Student: An arginine sits among the acidic side chains of a largely helical site on our target, a CarD family transcriptional regulator from Anaerovibrio.

The target sequence is: MLQVGDQVVYPMHGAGEIAGIEECEIMGQVKQYFILQLPVGDIRIMIPTDNADGIGLRQISPPEMLDRVAEVLLDEPERPLGSWNKRFHSNLNRLKTGDILEVAAVIRNLILQDRRKRISGGEKRLLELARQIFVSELSFALKLPTEQAEGWMMEKLDSNHS

The starting binder, a nanobody, is: EVQLVESGGGVVQPGRSLRLSCAASGFRISNKAMHWVRQAPGKGLEWIGNIEVSGRTDYNPSLKSLVTISRDDSTNTLYLQMNSLRAEDTAIYYCARERYLGGRFRFAYWGKGTLVTVSS

Computed backbone of the complex, before any changes:
């Protein structure tokens, strides 16, 4: 059960904190909303409390998950799918899961591919979204400023000579 | 090109200790989660434990007091220390490397194993 003060991840948007619960009347119905504060972009998002699980809202990954994240970032990239369209939609679908390991794998694959051969503009935009989401969660999980969390990620990737 | 080669097996008396080695090539063991698994004659695979990238170890609860996993990054070698050996520890011992593929972790690379026989 999510509550005020919990650090959470909103898939495709990043990590933040539940700052409050408020009631709002919309179209004649009174509903409760979580008020999420996301440091990325300094934005506040209202999510109906009865739909939090449906949108995939979850708590920040625990410390033991960081070992698994490091393993993924340090591992060999997956072989890319044959068509650009299949690759793009596969990556997007993986990011939509909100699973930190899936996000890490997408980032690893795209960064390592870009280093070997320039990726497309569409893939670069997807990579930027993925990095933003991932680093925001790392920042909370590592209890580090965003720049240092990004450094942690890049240290693993720079050690990956796949 | 990834290879895992176990060694150190053999015949050992009950109550004794034995250290197994797993020499890795084609990758750095410090960058991967590494596992020990064994198979006794006529039985299925039994997970012994692992060492994570961080160096943290986890063990099968039934074996936890009897085994220790370590690694030496300078020689790229994984170790399994086994103490107070008994007949039921007779098995082929494998080291294995984990990968994250298809949305889950799986043992992607295995050595050929080293036989440990505990016998008087």
């Amino acid at each position: 059960m999510l509550q005020v003060g919990d650090q959470v991840v909103y898939p495709m948007h990043g990590a933040g904190e539940i700052a409050g619960i408020e009631e709002c009347e919309i179209m004649g119905q009174v509903k409760q909303y979580f008020i999420l504060q996301l440091p990325v972009g300094d934005i506040r998002i209202m999510i109906p409390t009865d739909n939090a699980d449906g949108i995939g809202l979850r708590q920040i990954s625990p410390p033991e998950m960081l070992d698994r994240v490091a393993e993924v970032l340090l591992d060999e990239p997956e072989r890319p799918l044959g068509s650009w369209n299949k690759r793009f939609h596969s990556n997007l679908n993986r990011l939509k899961t909100g699973d930190i390991l899936e996000v890490a794998a997408v980032i690893r694959n795209l960064i390592l591919q870009d280093r070997r051969k320039r990726i497309s503009g569409g893939e670069k935009r997807l990579l930027e979204l993925a990095r933003q989401i991932f680093v925001s969660e790392l920042s909370f999980a590592l209890k580090l400023p965003t720049e240092q969390a990004e450094g942690w990620m890049m240290e693993k990737l720079d050690s990956n000579h796949s | 090109e990834v290879q895992l080669v176990e060694s150190g097996g053999g015949v050992v008396q009950p109550g004794r200790s034995l250290r197994l080695s797993c020499a890795a090539s084609g990758f750095r063991i410090s960058n991967k989660a590494m596992h020990w698994v064994r198979q006794a004659p006529g039985k299925g695979l039994e997970w012994i434990g692992n060492i994570e990238v961080s160096g943290r170890t986890d063990y099968n609860p039934s074996l936890k007091s009897l085994v220790t996993i370590s690694r030496d990054d300078s020689t790229n070698t994984l170790y399994l220390q086994m103490n107070s050996l008994r007949a039921e520890d007779t098995a082929i011992y494998y080291c294995a490397r984990e990968r994250y593929l298809g949305g889950r972790f799986r043992f992607a690379y295995w050595g050929k194993g080293t036989l440990v026989t505990v016998s008087s």

How should I read the comparisons?

Tutor: Every structure is a computed model, and every binding outcome a prediction rather than a measurement. Each variant is compared with the working design, the best so far. Numbering runs sequentially along each chain, without an antibody scheme.

Student: What does Y100L, in the binder's CDR3, do to binding?

Tutor: It greatly impairs predicted binding. Tyr100 rests against the target's Val72, Leu101, Glu102 and Ala105, and hydrogen-bonds to Glu102. Leucine has neither ring nor hydroxyl, which may be why this variant cannot be placed reliably.

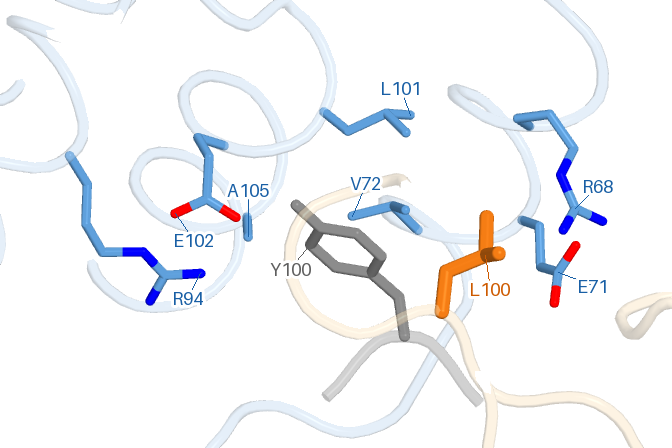
Y100L is overlaid on the earlier pose, with the old side chain gray, the new one orange, and target residues including Val72 and Glu102 blue. Throughout, dashed lines are the polar contacts of just the one model drawn; a bond that most other predictions lack is treated as absent in the text.

Student: How does N31Y, in CDR1, compare with the working design?

Tutor: It probably matches it. Asn31 touches target Leu74. Tyrosine keeps that contact, reaches target Ser159 and Asn160, and hydrogen-bonds to the Ser159 backbone. The extra contacts bring no clear predicted gain, so Asn31 stays.

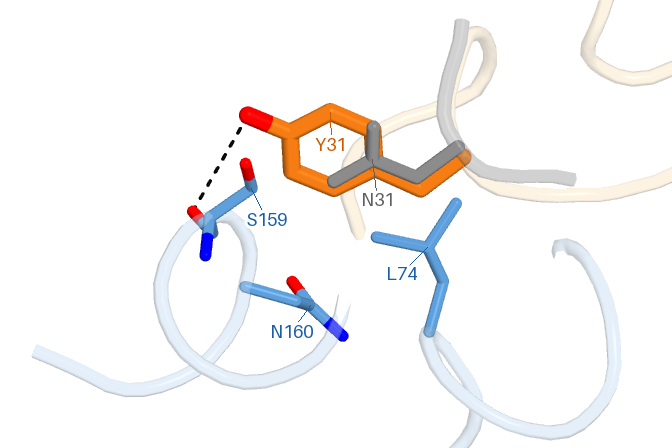
N31Y is shown with target Leu74, Ser159 and Asn160.

Student: Is Y109E, in CDR3, an upgrade?

Tutor: No, a predicted downgrade. Tyr109 only grazes target Glu76, and glutamate finds no lasting partner. Binder Arg97 also loses its salt bridge to target Asp75, so added negative charge may disturb the pairing along this acidic loop.

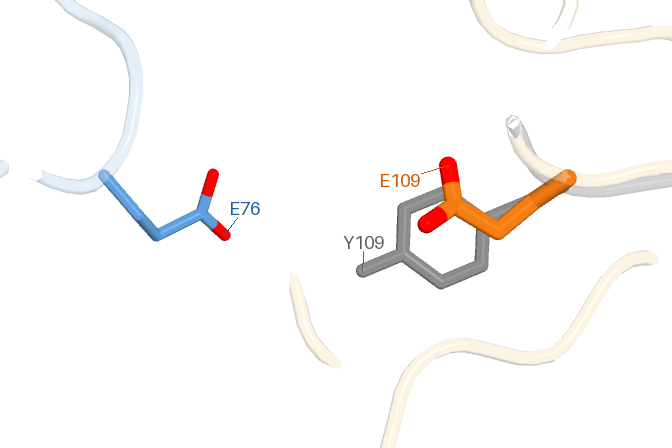
Y109E is shown with target Glu76.

Student: Does A33N+Y109V bind more tightly than the working design?

Tutor: No, it is expected to bind far less tightly. Ala33 in CDR1 brushes target Arg68 and Glu71, while Tyr109 skims Glu76. The variant has no dependable pose. Such light contacts don't explain the loss, and either mutation could be responsible.

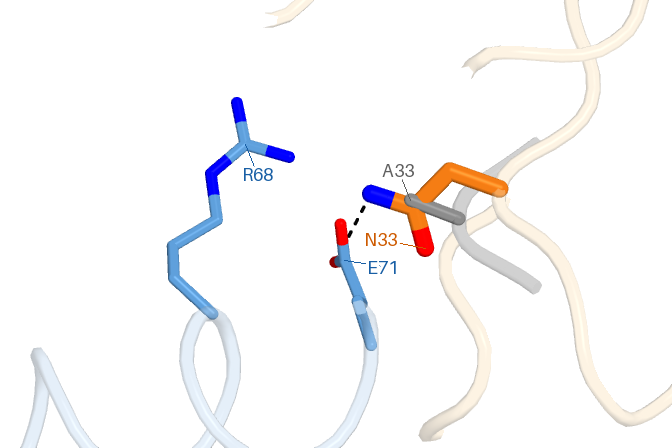
A33N is shown with target Arg68 and Glu71.

Student: What does A33M do?

Tutor: It impairs modeled binding. Methionine presses against target Arg68 and Glu71, which alanine scarcely reaches. More contact is no help here, perhaps because a long nonpolar side chain crowds these charged groups.

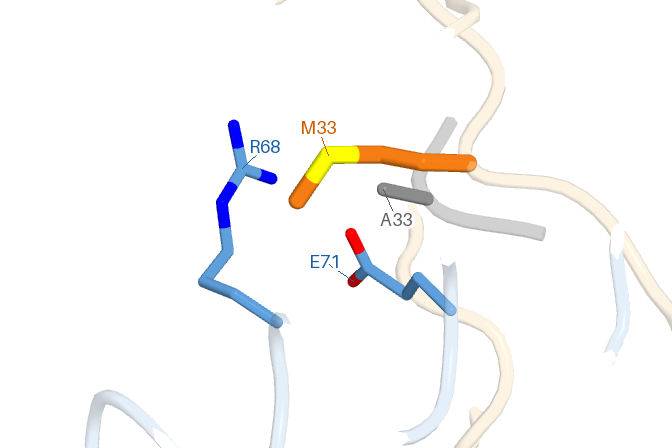
A33M appears beside target Arg68 and Glu71.

Student: How does S54N+Y100F measure up?

Tutor: It probably underperforms the working design by a wide margin. Ser54 in CDR2 hydrogen-bonds to target Asp67, and Tyr100 to target Glu102. With both hydroxyls gone, no convincing complex emerges even though the ring remains. The two effects cannot be separated.

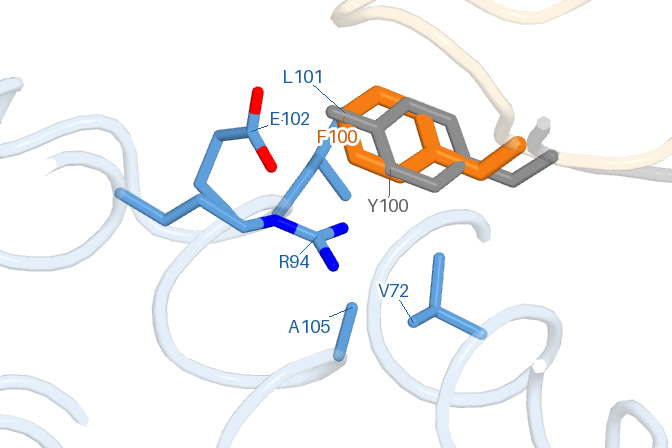
Y100F is shown with target Val72, Arg94, Leu101, Glu102 and Ala105.

Student: Is F105S, in CDR3, an upgrade?

Tutor: No, a large downgrade in the predictions. Phe105 lies against the target's Arg68, Glu71, Val72 and Leu101. With serine, the binder's placement becomes uncertain, plausibly because a small polar group cannot cover that valine and leucine.

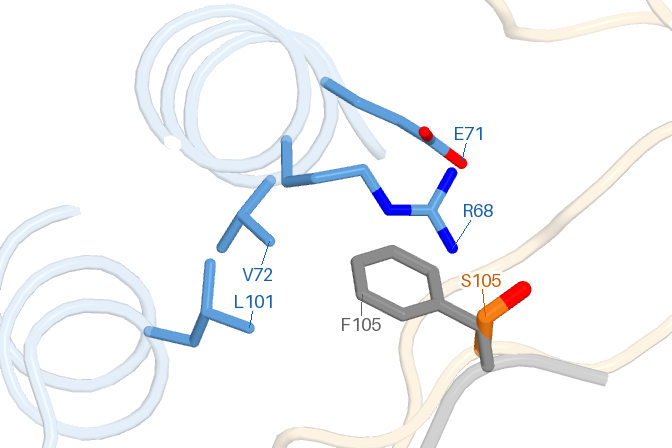
F105S is overlaid on the earlier pose beside target Arg68, Glu71, Val72 and Leu101.

Student: Does F105D bind more tightly than the working design?

Tutor: No, far less tightly by prediction, and again without a trustworthy pose. Aspartate could in principle pair with target Arg68, but it would replace the ring with a charge near Glu71 and nonpolar side chains. The starting sequence remains the working design.

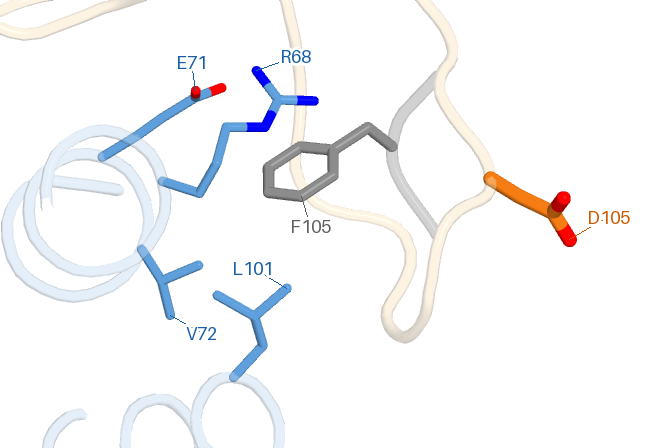
F105D is overlaid on the earlier pose beside target Arg68, Glu71, Val72 and Leu101.

Student: Explain what E52W, in CDR2, does to binding.

Tutor: It greatly enhances predicted binding and joins the working design. Glu52 forms a salt bridge with target Arg68 but sits near the like charge of Glu71. Tryptophan instead lies against target Asp67 and Arg68. Relief from repulsion and a broad ring against arginine probably outweigh the lost bridge. Elsewhere, Tyr100 gains a backbone hydrogen bond to target Asp75, while binder Val53 and Arg99 stop packing against Glu71 and Asp75, respectively.

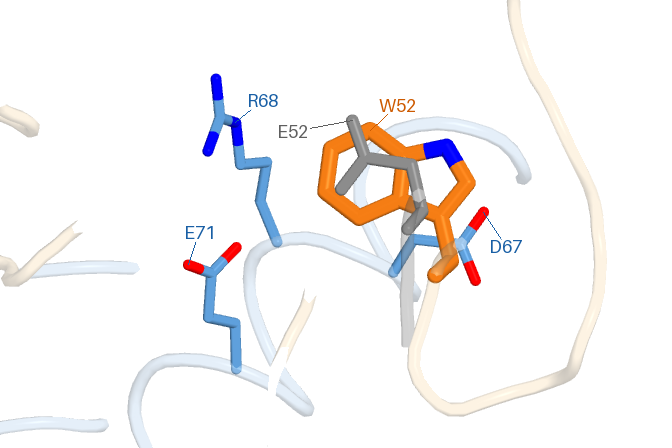
E52W is shown with target Asp67, Arg68 and Glu71.

Student: How does R99N+F105W compare with this working design?

Tutor: It probably falls far short. Arg99 in CDR3 forms salt bridges with target Asp75 and Glu76 and bonds to the Glu76 backbone, whereas asparagine holds nothing steadily. Trp105 keeps the phenylalanine's current contacts and adds target Leu101. Binder Asn31, Lys32 and Arg97 also lose polar links. Losing charge at the acidic loop is a plausible cause, though neither mutation is isolated.

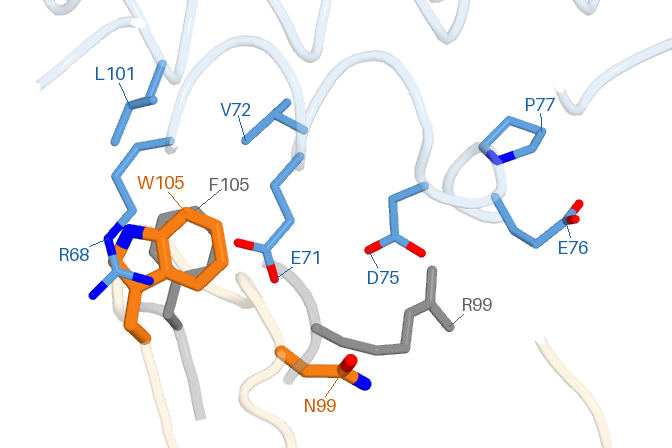
R99N+F105W is shown with target residues including Arg68, Val72, Asp75 and Glu76.

Student: Is E98T+Y100A an upgrade?

Tutor: No, a computed downgrade. In CDR3, Glu98's salt bridge to target Arg68 gives way to a threonine hydrogen bond with Glu71. Ala100 touches target Val72 and Asp75 but gives up Leu101, Glu102 and Ala105. New hydrogen bonds from binder Arg99, Gly102 and Gly103 may partly compensate. A pose can therefore survive without Tyr100, at least in this combination.

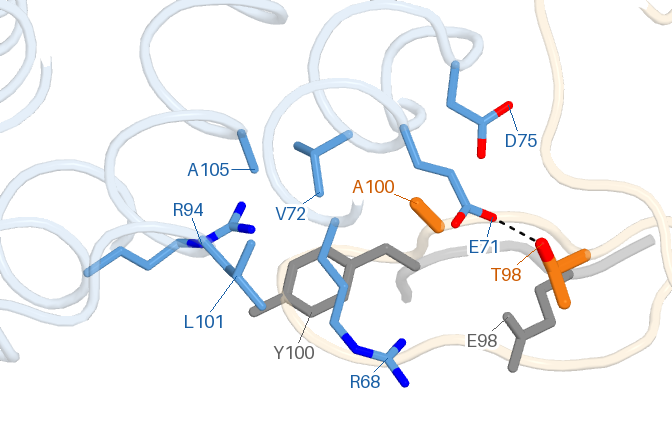
E98T+Y100A is shown with target residues including Arg68, Glu71, Val72 and Asp75.

Student: Does Y100R bind more tightly?

Tutor: No, its predicted binding is far weaker. Tyrosine's fit against target Val72, Leu101 and Ala105 is replaced by no reliable arrangement. Arginine might seem a partner for target Glu102, but it probably suits those nonpolar neighbors poorly.

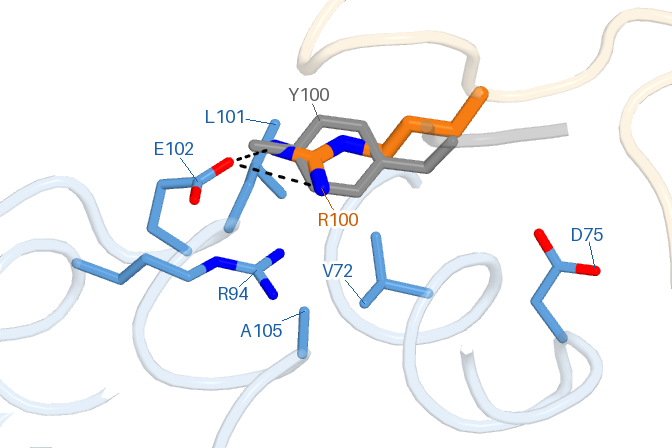
Y100R is shown with target residues including Val72, Arg94, Leu101 and Glu102.

Student: What does K32F+L101Y do to binding?

Tutor: It enhances modeled binding, and both mutations carry forward alongside E52W. Lys32 in CDR1 hydrogen-bonds to the backbone of target Leu74, while phenylalanine spreads across Glu71, Leu74 and Asp75. The binder's residue 101, in CDR3, only grazes target Glu78 either way. Binder Ala33 and Val53 gain contacts with Glu71, though others lapse, including Trp52's with target Asp67. The contacts point toward Phe32, but neither mutation can be credited alone.

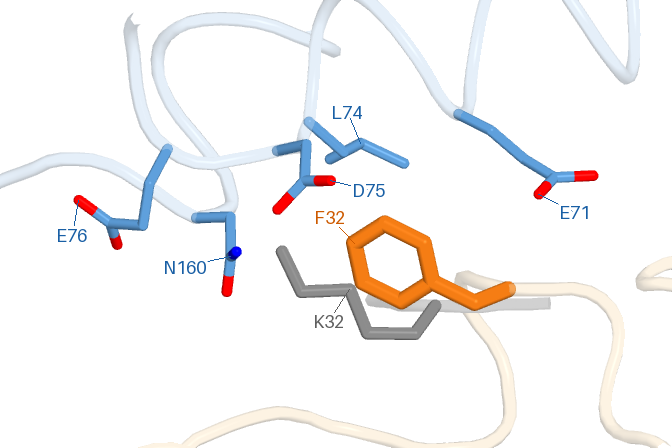
K32F is shown with target residues including Glu71, Leu74 and Asp75.

Student: How does I29K, in CDR1, compare with that design?

Tutor: It probably underperforms it. Neither isoleucine nor lysine keeps in touch with the target, so the contacts don't explain this result.

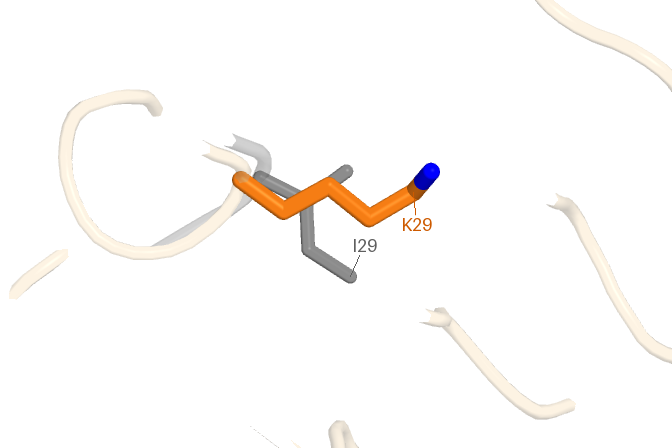
I29K is shown with no target residue close enough to draw.

Student: Is S30L+G102Y an upgrade?

Tutor: No, a large predicted downgrade. Position 30 in CDR1 stays off the interface. In CDR3, Tyr102 reaches target Glu78 and Arg94 and hydrogen-bonds to Ser90, where glycine has no stable contact. CDR2 gains links to target Asp67, but binder Phe32 leaves Glu71. The contacts don't readily explain so large a loss, though either mutation might distort its loop.

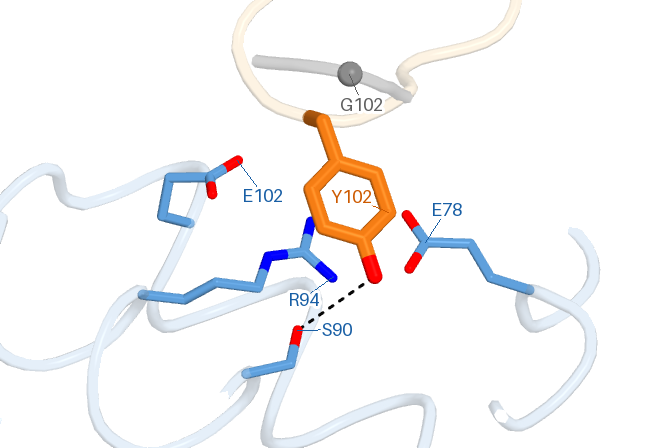
G102Y is shown with target Glu78, Ser90, Arg94 and Glu102.

Student: Does E98D bind more tightly?

Tutor: No, far less tightly in the models. Aspartate keeps the salt bridge to target Arg68, but its charge now lies close to Glu71. Binder Phe32, Ala33 and Val53 all lose their hold on Glu71, although CDR2 gains other contacts. The acid's reach seems to matter.

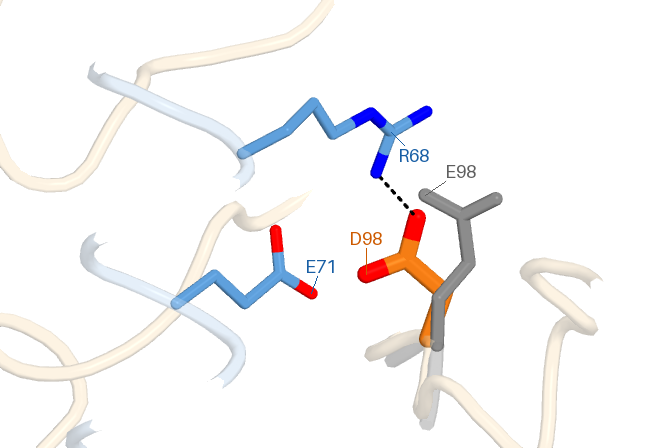
E98D is shown with target Arg68 and Glu71.

Student: What does G102Y+F105Y do?

Tutor: It greatly impairs predicted binding. Tyr102 again meets target Glu78 and Arg94. Tyr105 retains target Arg68 and Leu101 but loses Val72, and binder Tyr100 slips off Ala105. Lost glycine flexibility or an awkwardly placed hydroxyl could each contribute.

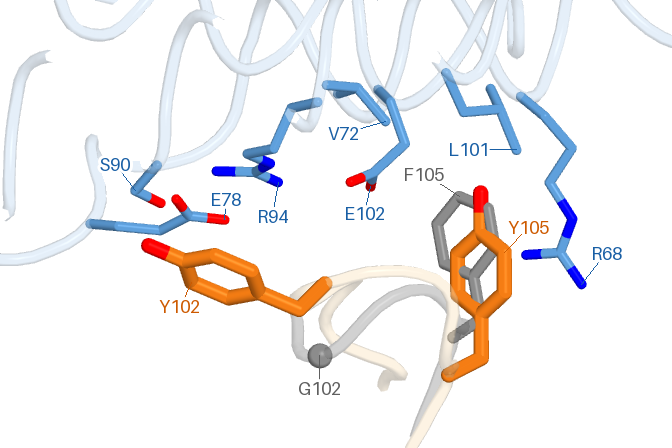
G102Y+F105Y is shown with target residues including Arg68, Val72, Glu78 and Arg94.

Student: Which design comes out best overall?

Tutor: The one carrying K32F+E52W+L101Y, which has a confidently modeled interface and is predicted to bind far better than the start.

Its sequence is: EVQLVESGGGVVQPGRSLRLSCAASGFRISNFAMHWVRQAPGKGLEWIGNIWVSGRTDYNPSLKSLVTISRDDSTNTLYLQMNSLRAEDTAIYYCARERYYGGRFRFAYWGKGTLVTVSS

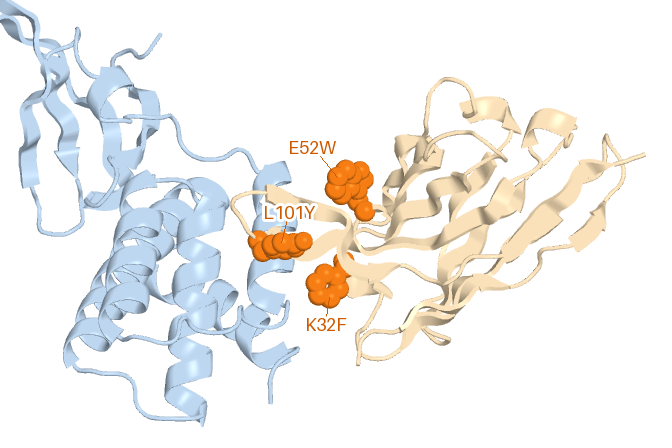
The final complex shows the target in pale blue and the binder in pale orange, with side chains that differ from the start as orange spheres.

Student: So what does this target want from a binder?

Tutor: The predictions favor aromatic packing with carefully placed charges. Binder Tyr100 and Phe105 cover the patch around target Val72 and Leu101, with tyrosine also bonding to Glu102, and every variant replacing either fares worse. At target Arg68, the models prefer tryptophan to glutamate at binder position 52, and glutamate to aspartate at 98. Binder Arg97 and Arg99 supply positive charge to the loop around target Asp75. Phe32, favored together with Tyr101, covers target Glu71 and Leu74.

The predictions also favor keeping binder Ala33 small, retaining Ile29 and Tyr109 and, on the evidence of paired mutations only, leaving Gly102 alone. They argue against bringing acids close to target Glu71 or the acidic loop, and against adding bulk merely to make more contacts.